# Substitutions in an antibody Fv against a YCII-related protein

The target was a YCII-related domain-containing protein, possibly a single domain of it. The site was a patch of helices and neighboring loops, mixing hydrophobic and charged side chains. All structures were computed, and every binding change reflects how a prediction model rated the interface, with nothing measured.

Target sequence: MTRFLITYHGMPYPEREVIEPLRRALREWTEKSLGSALVDFGTPLLLGGQLSDGQATDAVQIDGYTIIEARDLADARALLADHPYLARGGTIQINECVEL

Starting Fv: VH: DVQLQESGPSLVKPSQTLSLTCSVTGDSFGFQRWSWIRKFPGNRLEYMGYVSYEGSTYYNPSLKSRISITRDTSKNQYYLDLNSVTTEDTATYYCANNSLKYWGQGTLVTVSA VL: DIVLTQSPATLSVTPGNSVSLSCRASQSIDANLHWYQQKSHESPRLLIKYASVLQSGIPSRFSGSGSGTDFTLSINSVETEDFGMYFCQQNYNNPWTFGGGTKLEIK

Modelled complex:
Amino acid sequence: MTRFLITYHGMPYPEREVIEPLRRALREWTEKSLGSALVDFGTPLLLGGQLSDGQATDAVQIDGYTIIEARDLADARALLADHPYLARGGTIQINECVEL
Amino acid sequence: DVQLQESGPSLVKPSQTLSLTCSVTGDSFGFQRWSWIRKFPGNRLEYMGYVSYEGSTYYNPSLKSRISITRDTSKNQYYLDLNSVTTEDTATYYCANNSLKYWGQGTLVTVSA
Amino acid sequence: DIVLTQSPATLSVTPGNSVSLSCRASQSIDANLHWYQQKSHESPRLLIKYASVLQSGIPSRFSGSGSGTDFTLSINSVETEDFGMYFCQQNYNNPWTFGGGTKLEIK
């Protein structure tokens, strides 16, 4: 089992009225579809800024995160295939946590 | 589960506007995007565009000045308008959800003088 | 636009034999490649999402593989109900595009 950092991109921060319904839907999907694969449910994220001592890279907006366990990248894709963020047109990035 | 059904005229004359309705049942019209796709004679599929719950749209550049996709959230319906049609717009038109998992049955629209 | 090239255009097979259908993308799309079946007078049916995720209700004789530019749909022991058109579709970049299709027919 390997950990994966899941980041969410491409959707503007939702209007106040829809925040709680969206979070509830995400929690319900997560419990049903990820189960014990869930390591950290995560939170929404706001861009706070960057520190650099030289050439800063372009800032990347990350709308939120989740940490999961999966056997490999293919298993992670299968676990995430019906993620509610995709239905809204968002992008999910999957990064493998390297074992050290 | 969600069910989708296309409705509208099966025959449209050249230069007119093709107008179709997609009715959605069985699930919330919700926060997802809703798509139109068409299949030409000869089995070529073309993604036409979508409308979101909030009303934002995307249109395939191949259709842009001619296409409009709108919705009525109170009726769980969304609509396709394609202006200035020609015989090349003869196709079977489908509505579908954002993941393109749930499709309507399709409606054949013939553009003929 | 991302062009999806399917090969072969037509594939003739005797039921019981296994086949592979190819889809090649004009640029890397990671695993954002989906497979559909369409029989005459029916709507497209989603078989595989994200290259390899078999959809609920689809027989286990269907499987998908690949990432980047080269993708394969495999059907083990083809059955008579499997004949029809097969399309790949990408949702990596707008506009979303479909392949030209592979017709699977009885030999």
């Amino acid at each position: 089992m390997t950990r994966f950092l899941i980041t969410y991109h491409g959707m503007p921060y939702p209007e106040r009225e829809v925040i709680e319904p969206l979070r509830r839907a995400l929690r319900e999907w997560t419990e049903k579809s990820l189960g014990s694969a869930l390591v950290d449910f995560g939170t929404p994220l706001l861009l706070g800024g960057q520190l650099s001592d030289g050439q800063a890279t372009d800032a990347v907006q990350i709308d939120g995160y989740t940490i999961i366990e999966a056997r490999d990248l293919a298993d992670a894709r299968a676990l995430l295939a019906d993620h509610p963020y995709l239905a809204r047109g968002g992008t999910i990035q999957i990064n493998e946590c390297v074992e050290l | 589960d969600v069910q989708l059904q296309e409705s509208g005229p099966s025959l449209v004359k050249p230069s007119q506007t093709l107008s179709l309705t997609c009715s959605v049942t069985g699930d919330s019209f919700g926060f997802q995007r809703w798509s139109w796709i068409r299949k030409f004679p000869g089995n070529r599929l073309e993604y036409m565009g979508y409308v979101s719950y909030e009303g934002s749209t995307y249109y395939n550049p191949s259709l842009k000045s001619r296409i409009s996709i709108t919705r009525d959230t109170s009726k769980n319906q969304y609509y396709l308008d394609l202006n200035s049609v020609t015989t090349e717009d003869t196709a079977t038109y489908y509505c579908a959800n954002n993941s393109l998992k749930y499709w309507g049955q399709g409606t054949l629209v013939t553009v003929s003088a | 636009d991302i062009v999806l090239t399917q090969s072969p255009a037509t594939l003739s097979v005797t039921p019981g034999n296994s086949v592979s259908l190819s889809c090649r993308a004009s640029q890397s799309i990671d695993a954002n490649l989906h497979w559909y079946q369409q029989k005459s007078h029916e709507s497209p049916r989603l078989l595989i999402k994200y290259a390899s995720v078999l959809q609920s209700g689809i027989p286990s004789r269907f499987s998908g593989s690949g990432s980047g530019t080269d993708f394969t749909l495999s059907i083990n022991s083809v059955e008579t109900e499997d004949f029809g058109m097969y399309f790949c579709q990408q949702n990596y970049n707008n506009p979303w595009t479909f392949g030209g299709g592979t017709k699977l027919e009885i030999k």

HC and LC mark the binder's heavy and light chains, and unprefixed residues belong to the target. Numbering is sequential along each chain, rather than by an antibody scheme. Each variant was built on and compared with the incumbent, the best design so far.

## HC Phe31 to Leu, LC Ala31 to Asp

Modeling suggested that, upon these substitutions, the binder lost much of its affinity. HC Phe31 had rested against hydrophobic Val18, Pro21 and Leu22, and LC Ala31 against Arg77. Asp might have paired with that arginine, but no reliable complex emerged to show what either substitution did. The starting design stayed.

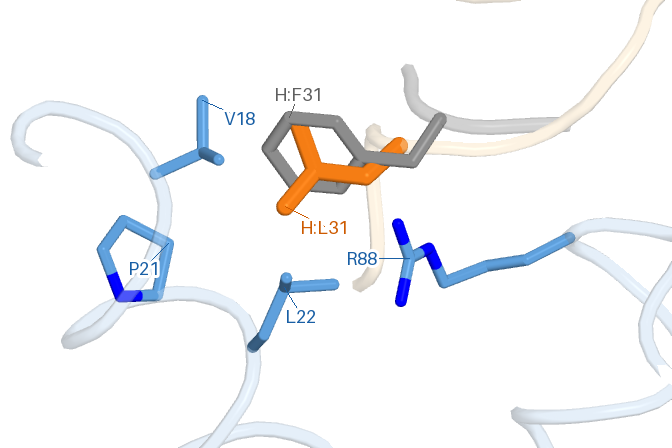
HC Phe31 to Leu near Val18, Pro21 and Leu22, with the old side chain gray, the new one orange and target residues blue. The close-ups each come from a single predicted structure, whose polar contacts are dashed; the text follows the consensus of the predictions, so the two can differ.

## HC Phe31 to Tyr, HC Arg33 to Ser, LC Asp30 to Pro, LC Tyr50 to Leu

Introducing these four was predicted to lower binding sharply. HC Arg33 had hydrogen-bonded to the backbones of Ala87 and Arg88, LC Asp30 had formed a salt bridge with Arg77, and LC Tyr50 had covered Ala81 and Leu86. Pro could not supply that charge, and Ser and Leu offered less surface, but without a dependable pose the cause stayed open.

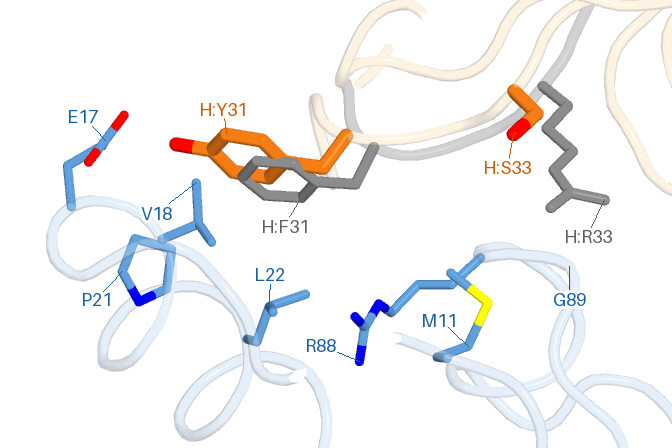
HC Phe31 to Tyr and HC Arg33 to Ser near Val18, Leu22 and Arg88.

## HC Asn98 to Leu, LC Ala31 to Glu

The predicted affinity conferred by this pair trailed the incumbent's by a wide margin. HC Asn98 had touched Ala87 and hydrogen-bonded to the Leu86 backbone, a bond that a Leu side chain cannot make. This was also another acid at LC 31, beside the already acidic LC Asp30. Either could have hurt, and the model found no convincing placement.

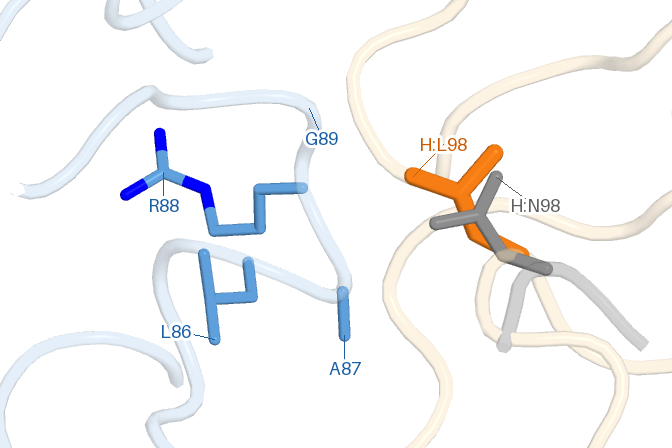
HC Asn98 to Leu near Leu86 and Ala87.

## HC Gly30 to Leu, HC Gln32 to Tyr

The verdict on this variant's computed binding was beneficial, and it became the incumbent. HC Tyr32 lay against Ala87 as Gln had, perhaps giving its methyl group a broader nonpolar face. HC Leu30, like Gly, made no steady contact, though it may have restricted the CDR-H1 loop. LC Lys49 also gained packing on Ala81. The credit could not be divided.

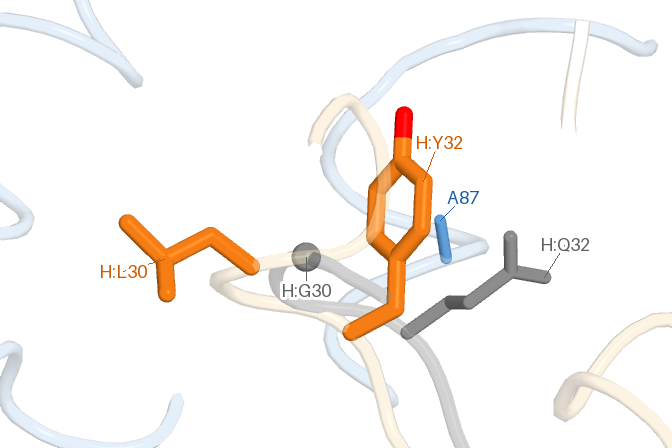
HC Gln32 to Tyr and HC Gly30 to Leu, with Ala87.

## HC Arg33 to Gly, HC Glu54 to Asp, LC Ala31 to Gly, LC Tyr50 to Asn

Benchmarked against the incumbent, this variant ranked far lower for predicted binding and had no trustworthy pose. In the incumbent, HC Arg33 touched Gly89, while HC Glu54 lay against Glu15 and formed a salt bridge with Arg88. Every replacement was smaller, so together they plausibly stripped surface from both chains' contacts.

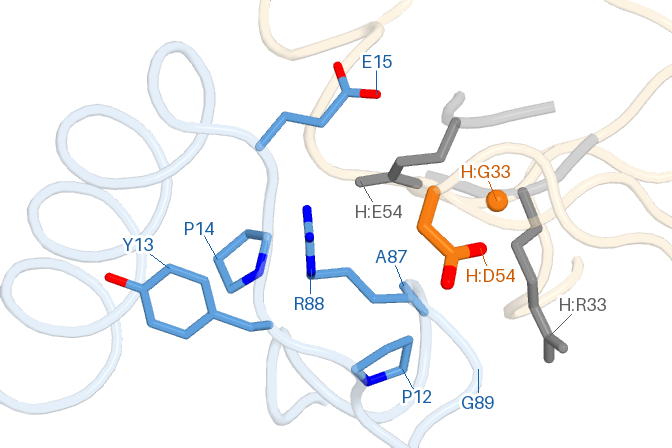
HC Glu54 to Asp and HC Arg33 to Gly near Glu15, Arg88 and Gly89.

## HC Tyr32 to Phe, LC Tyr50 to Phe

For modeled binding, this pair was essentially inconsequential, and the incumbent stayed. HC Phe32 still met Ala87, LC Phe50 still covered Ala81 and Leu86, and LC Val53 picked up contact with Arg77. Removing both hydroxyls cost little, suggesting that the rings did the work on these nonpolar partners.

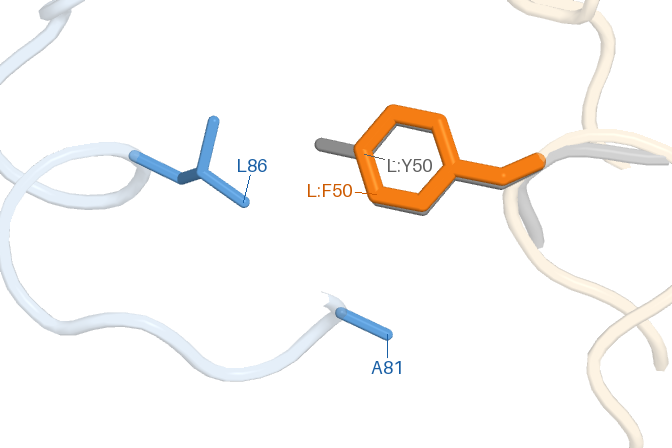
LC Tyr50 to Phe beside Ala81 and Leu86.

## HC Arg33 to Lys, HC Glu54 to Asp, LC Asp30 to Glu, LC Tyr50 to Arg

Modeling suggested that these substitutions cost the binder a great deal of affinity, leaving no credible complex. Three preserved charge but altered reach, which could have disturbed the salt bridges from HC Glu54 to Arg88 and LC Asp30 to Arg77. The fourth put a charge where a ring had covered Ala81 and Leu86.

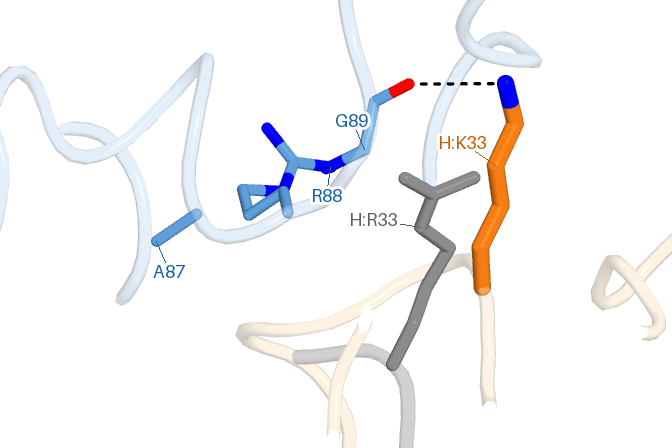
HC Arg33 to Lys near Ala87, Arg88 and Gly89.

## HC Phe31 to Glu, HC Arg33 to Trp, LC Ala31 to Trp, LC Val53 to Tyr

Introducing this set was expected to weaken binding greatly. Glu brought charge to the position facing Val18, Pro21 and Leu22. Bulky rings replaced the residues touching Gly89 (HC Arg33), Arg77 (LC Ala31), and Ala78 and Ala81 (LC Val53). Buried charge and crowding were both plausible, but the pose was too uncertain to tell.

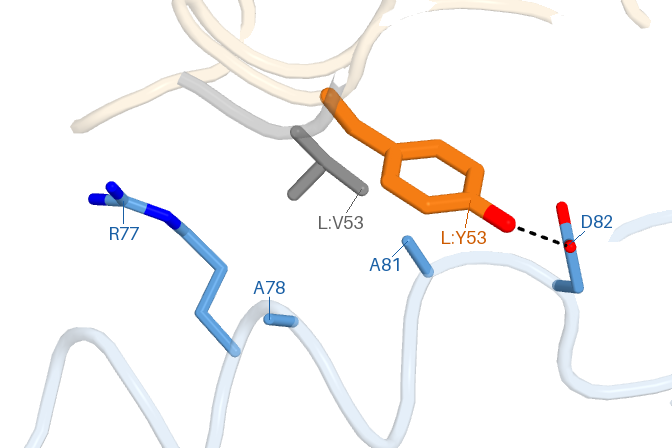
LC Val53 to Tyr near Arg77, Ala78 and Ala81.

## HC Tyr32 to Ile, HC Glu54 to Tyr

The computed affinity of this variant fell far short of the incumbent's. HC Ile32 only grazed Ala87 and Arg88, whereas Tyr had sat against Ala87. HC Tyr54 touched Glu15 and Val18 but gave up the Arg88 salt bridge, and LC Lys49 lost its packing on Ala81. The new nonpolar contact apparently did not repay these losses.

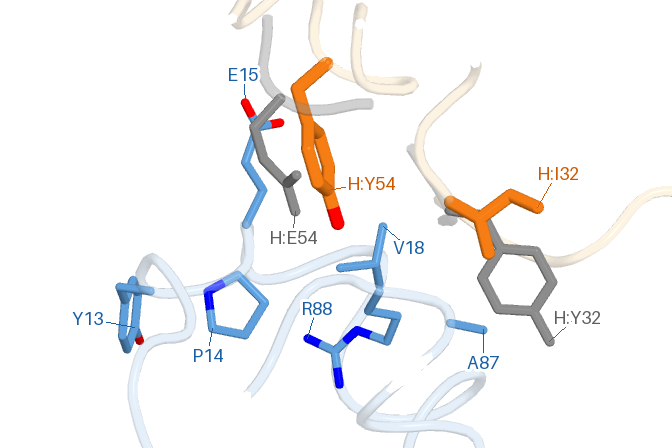
HC Glu54 to Tyr and HC Tyr32 to Ile near Glu15, Ala87 and Arg88.

## HC Phe31 to Leu, HC Arg33 to Lys, LC Lys49 to Gln, LC Tyr50 to Arg

The model's verdict on these four was detrimental. LC Lys49, a framework residue, had hydrogen-bonded to the Ala81 backbone and formed a salt bridge with Asp82, but neutral Gln merely brushed both. LC Arg50 kept Ala81 but lost Leu86, and HC Asn98 lost its bond to Leu86.

HC Leu31 held Pro21 and Leu22 but not Val18 or Arg88. HC Leu30 took over the backbone bond to Arg88, and HC Lys33 bonded backbone to backbone with Ala87. The losses around Ala81, Asp82 and Leu86 may have outweighed these gains.

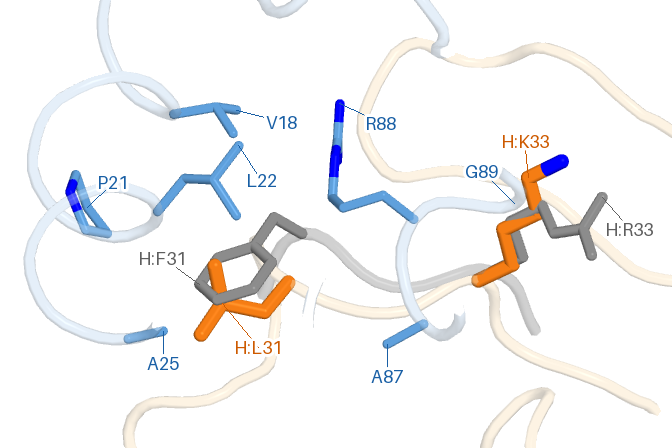
HC Phe31 to Leu and HC Arg33 to Lys near Pro21, Leu22 and Ala87.

## HC Phe31 to Leu, LC Ala31 to Val, LC Val53 to Ile, LC Asn93 to Ser

Set against the incumbent, this variant ranked higher for predicted binding and replaced it. HC Leu31 contacted Pro21, Leu22 and now Ala25, while HC Leu30 took over Val18 and the backbone bond to Arg88, and also touched Pro21. Two leucines thus shared the hydrophobic helix face that Phe had covered.

LC Val31 stayed on Arg77, LC Ile53 touched Ala78, and LC 93 remained without steady contact. HC Phe31 to Leu had also appeared in two losing variants, so its value may have depended on the accompanying substitutions.

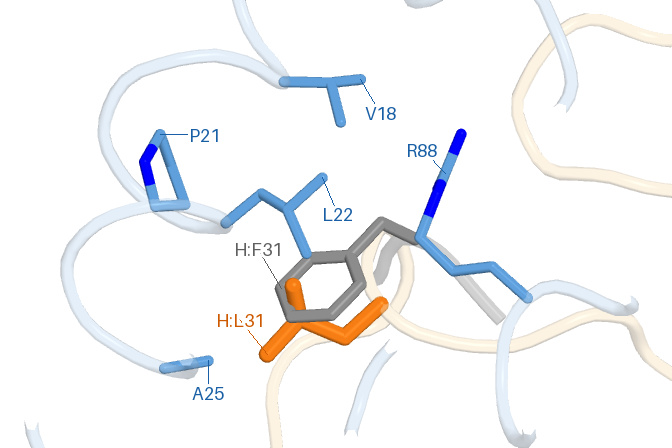
HC Phe31 to Leu near Val18, Pro21, Leu22 and Ala25.

## HC Ser56 to Asp, LC Asn91 to Ser

For predicted binding, this pair was beneficial, and both were carried forward. Neither original residue had steadily touched the target. HC Asp56 only skimmed Pro12, LC Ser91 made no lasting contact, and LC Lys49 lost its packing on Ala81. The contacts did not explain the gain.

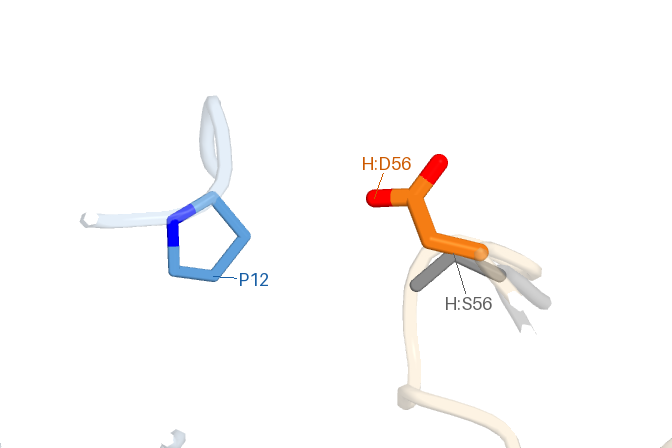
HC Ser56 to Asp near Pro12.

## HC Arg33 to Lys, HC Glu54 to Phe

Modeling suggested that, with this pair, the binder's affinity dropped steeply. HC Arg33 had bonded to the Ala87 backbone and lain along Arg88 and Gly89, all of which Lys scarcely reached. HC Phe54 lost the Arg88 salt bridge and only brushed Glu15 and Val18. HC Leu30 let go of Pro21 and Arg88, and HC Tyr53 lost packing on Glu17, suggesting a general loosening of the heavy chain.

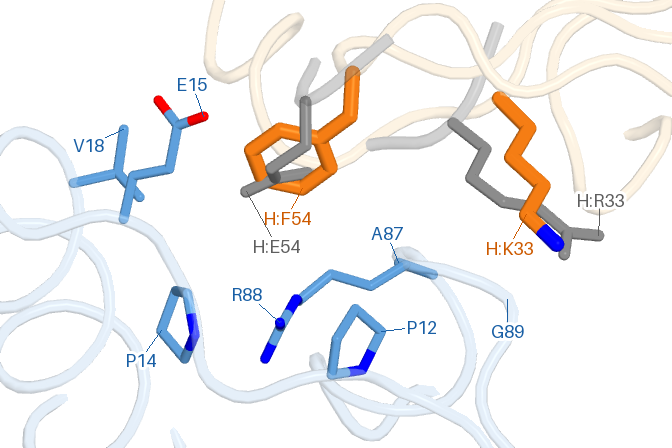
HC Glu54 to Phe and HC Arg33 to Lys near Glu15, Ala87 and Arg88.

## HC Arg33 to Gln, LC Ile53 to Tyr

Introducing these two was predicted to reduce binding. HC Gln33 kept the Ala87 backbone bond and Arg88 contact but lost Gly89. LC Ile53 had nestled against Arg77, Ala78 and Ala81, whereas Tyr only grazed Ala78, and LC Lys49 lost its bonds to Ala81 and Asp82. The ring may have been too large for this spot.

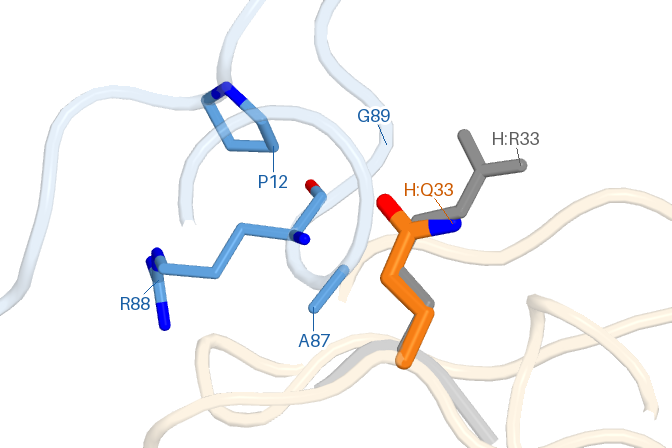
HC Arg33 to Gln near Ala87, Arg88 and Gly89.

## HC Leu31 to Arg, HC Asn98 to Gln

The expected affinity of this variant lagged far behind the incumbent's. HC Arg31 left Leu22 and made only glancing contact with Ala25, Pro84, Ala87 and Arg88, consistent with a charge avoiding a hydrophobic patch. HC Gln98 kept Ala87 but lost the Leu86 bond, perhaps through its extra length. HC Arg33 gained a bond to the Arg88 backbone, but HC Tyr53 and LC Lys49 both lost contacts.

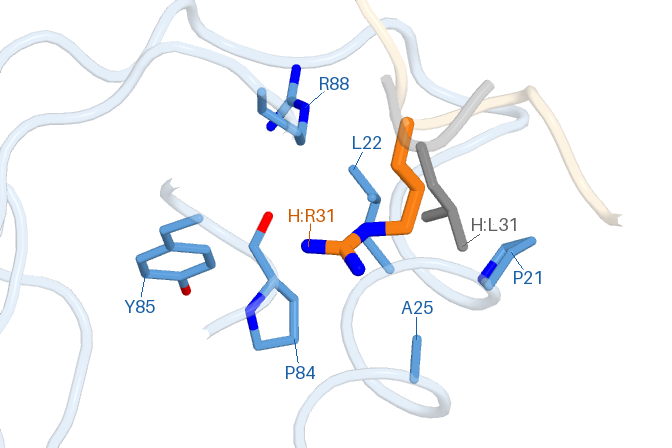
HC Leu31 to Arg near Leu22, Ala25, Pro84 and Arg88.

## HC Arg33 to Phe, HC Tyr53 to Leu, LC Asp30 to Glu, LC Ile53 to Asn

The computed verdict on this set was strongly detrimental. HC Tyr53 had touched Val18 and hydrogen-bonded to Glu17, which Leu's side chain could not do. Asn made the LC 53 contact polar, Glu lengthened the acid paired with Arg77, and Phe replaced HC Arg33 beside Gly89. With no reliable pose, none could be singled out.

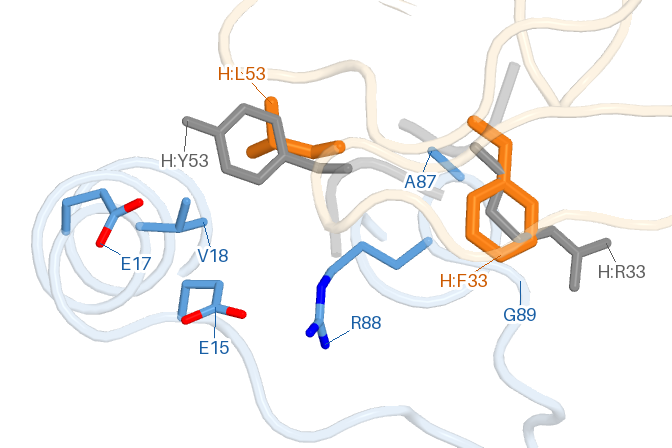
HC Arg33 to Phe and HC Tyr53 to Leu near Glu17, Val18 and Arg88.

## What this target wants from a binder

The best design overall was the incumbent formed by adding HC Ser56 to Asp and LC Asn91 to Ser. It also carried HC Leu30, Leu31 and Tyr32, and LC Val31, Ile53 and Ser93. Its predicted binding far exceeded the starting design's, and its interface was modeled confidently.

Final Fv: VH: DVQLQESGPSLVKPSQTLSLTCSVTGDSFLLYRWSWIRKFPGNRLEYMGYVSYEGDTYYNPSLKSRISITRDTSKNQYYLDLNSVTTEDTATYYCANNSLKYWGQGTLVTVSA VL: DIVLTQSPATLSVTPGNSVSLSCRASQSIDVNLHWYQQKSHESPRLLIKYASILQSGIPSRFSGSGSGTDFTLSINSVETEDFGMYFCQQSYSNPWTFGGGTKLEIK

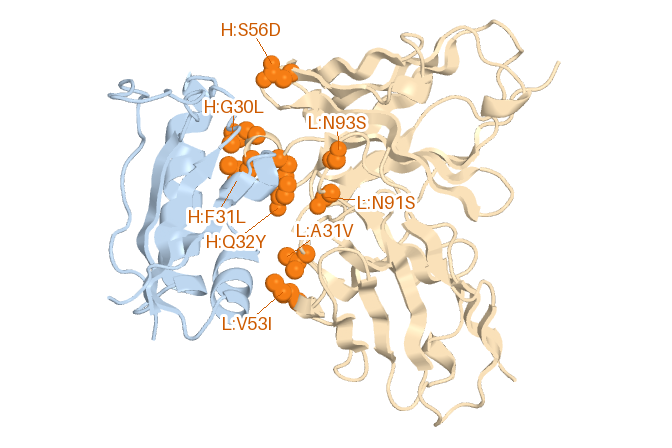
The whole final complex, with the target pale blue, the binder pale orange and side chains differing from the start as orange spheres.

No substitution was tested alone, so these preferences were inferred from combinations. The predictions favored hydrophobic cover for the target's nonpolar surfaces: leucines at HC 30 and 31 over Val18, Pro21, Leu22 and Ala25, and an aromatic ring at HC 32 on Ala87 and at LC 50 on Ala81 and Leu86. Compact aliphatic residues suited LC 31 and 53 around Arg77 and Ala78.

They also favored keeping the polar contacts: salt bridges from HC Glu54 to Arg88, LC Asp30 to Arg77 and LC Lys49 to Asp82, and hydrogen bonds from HC Asn98 to the Leu86 backbone and HC Tyr53 to Glu17. HC Arg33 belonged along Ala87, Arg88 and Gly89, as every variant replacing it ranked lower.

The predictions argued against charge at HC 31 or LC 50, acids at LC 31, large rings at LC 31 or 53, and even conservative changes in the length of HC Glu54, HC Asn98 or LC Asp30.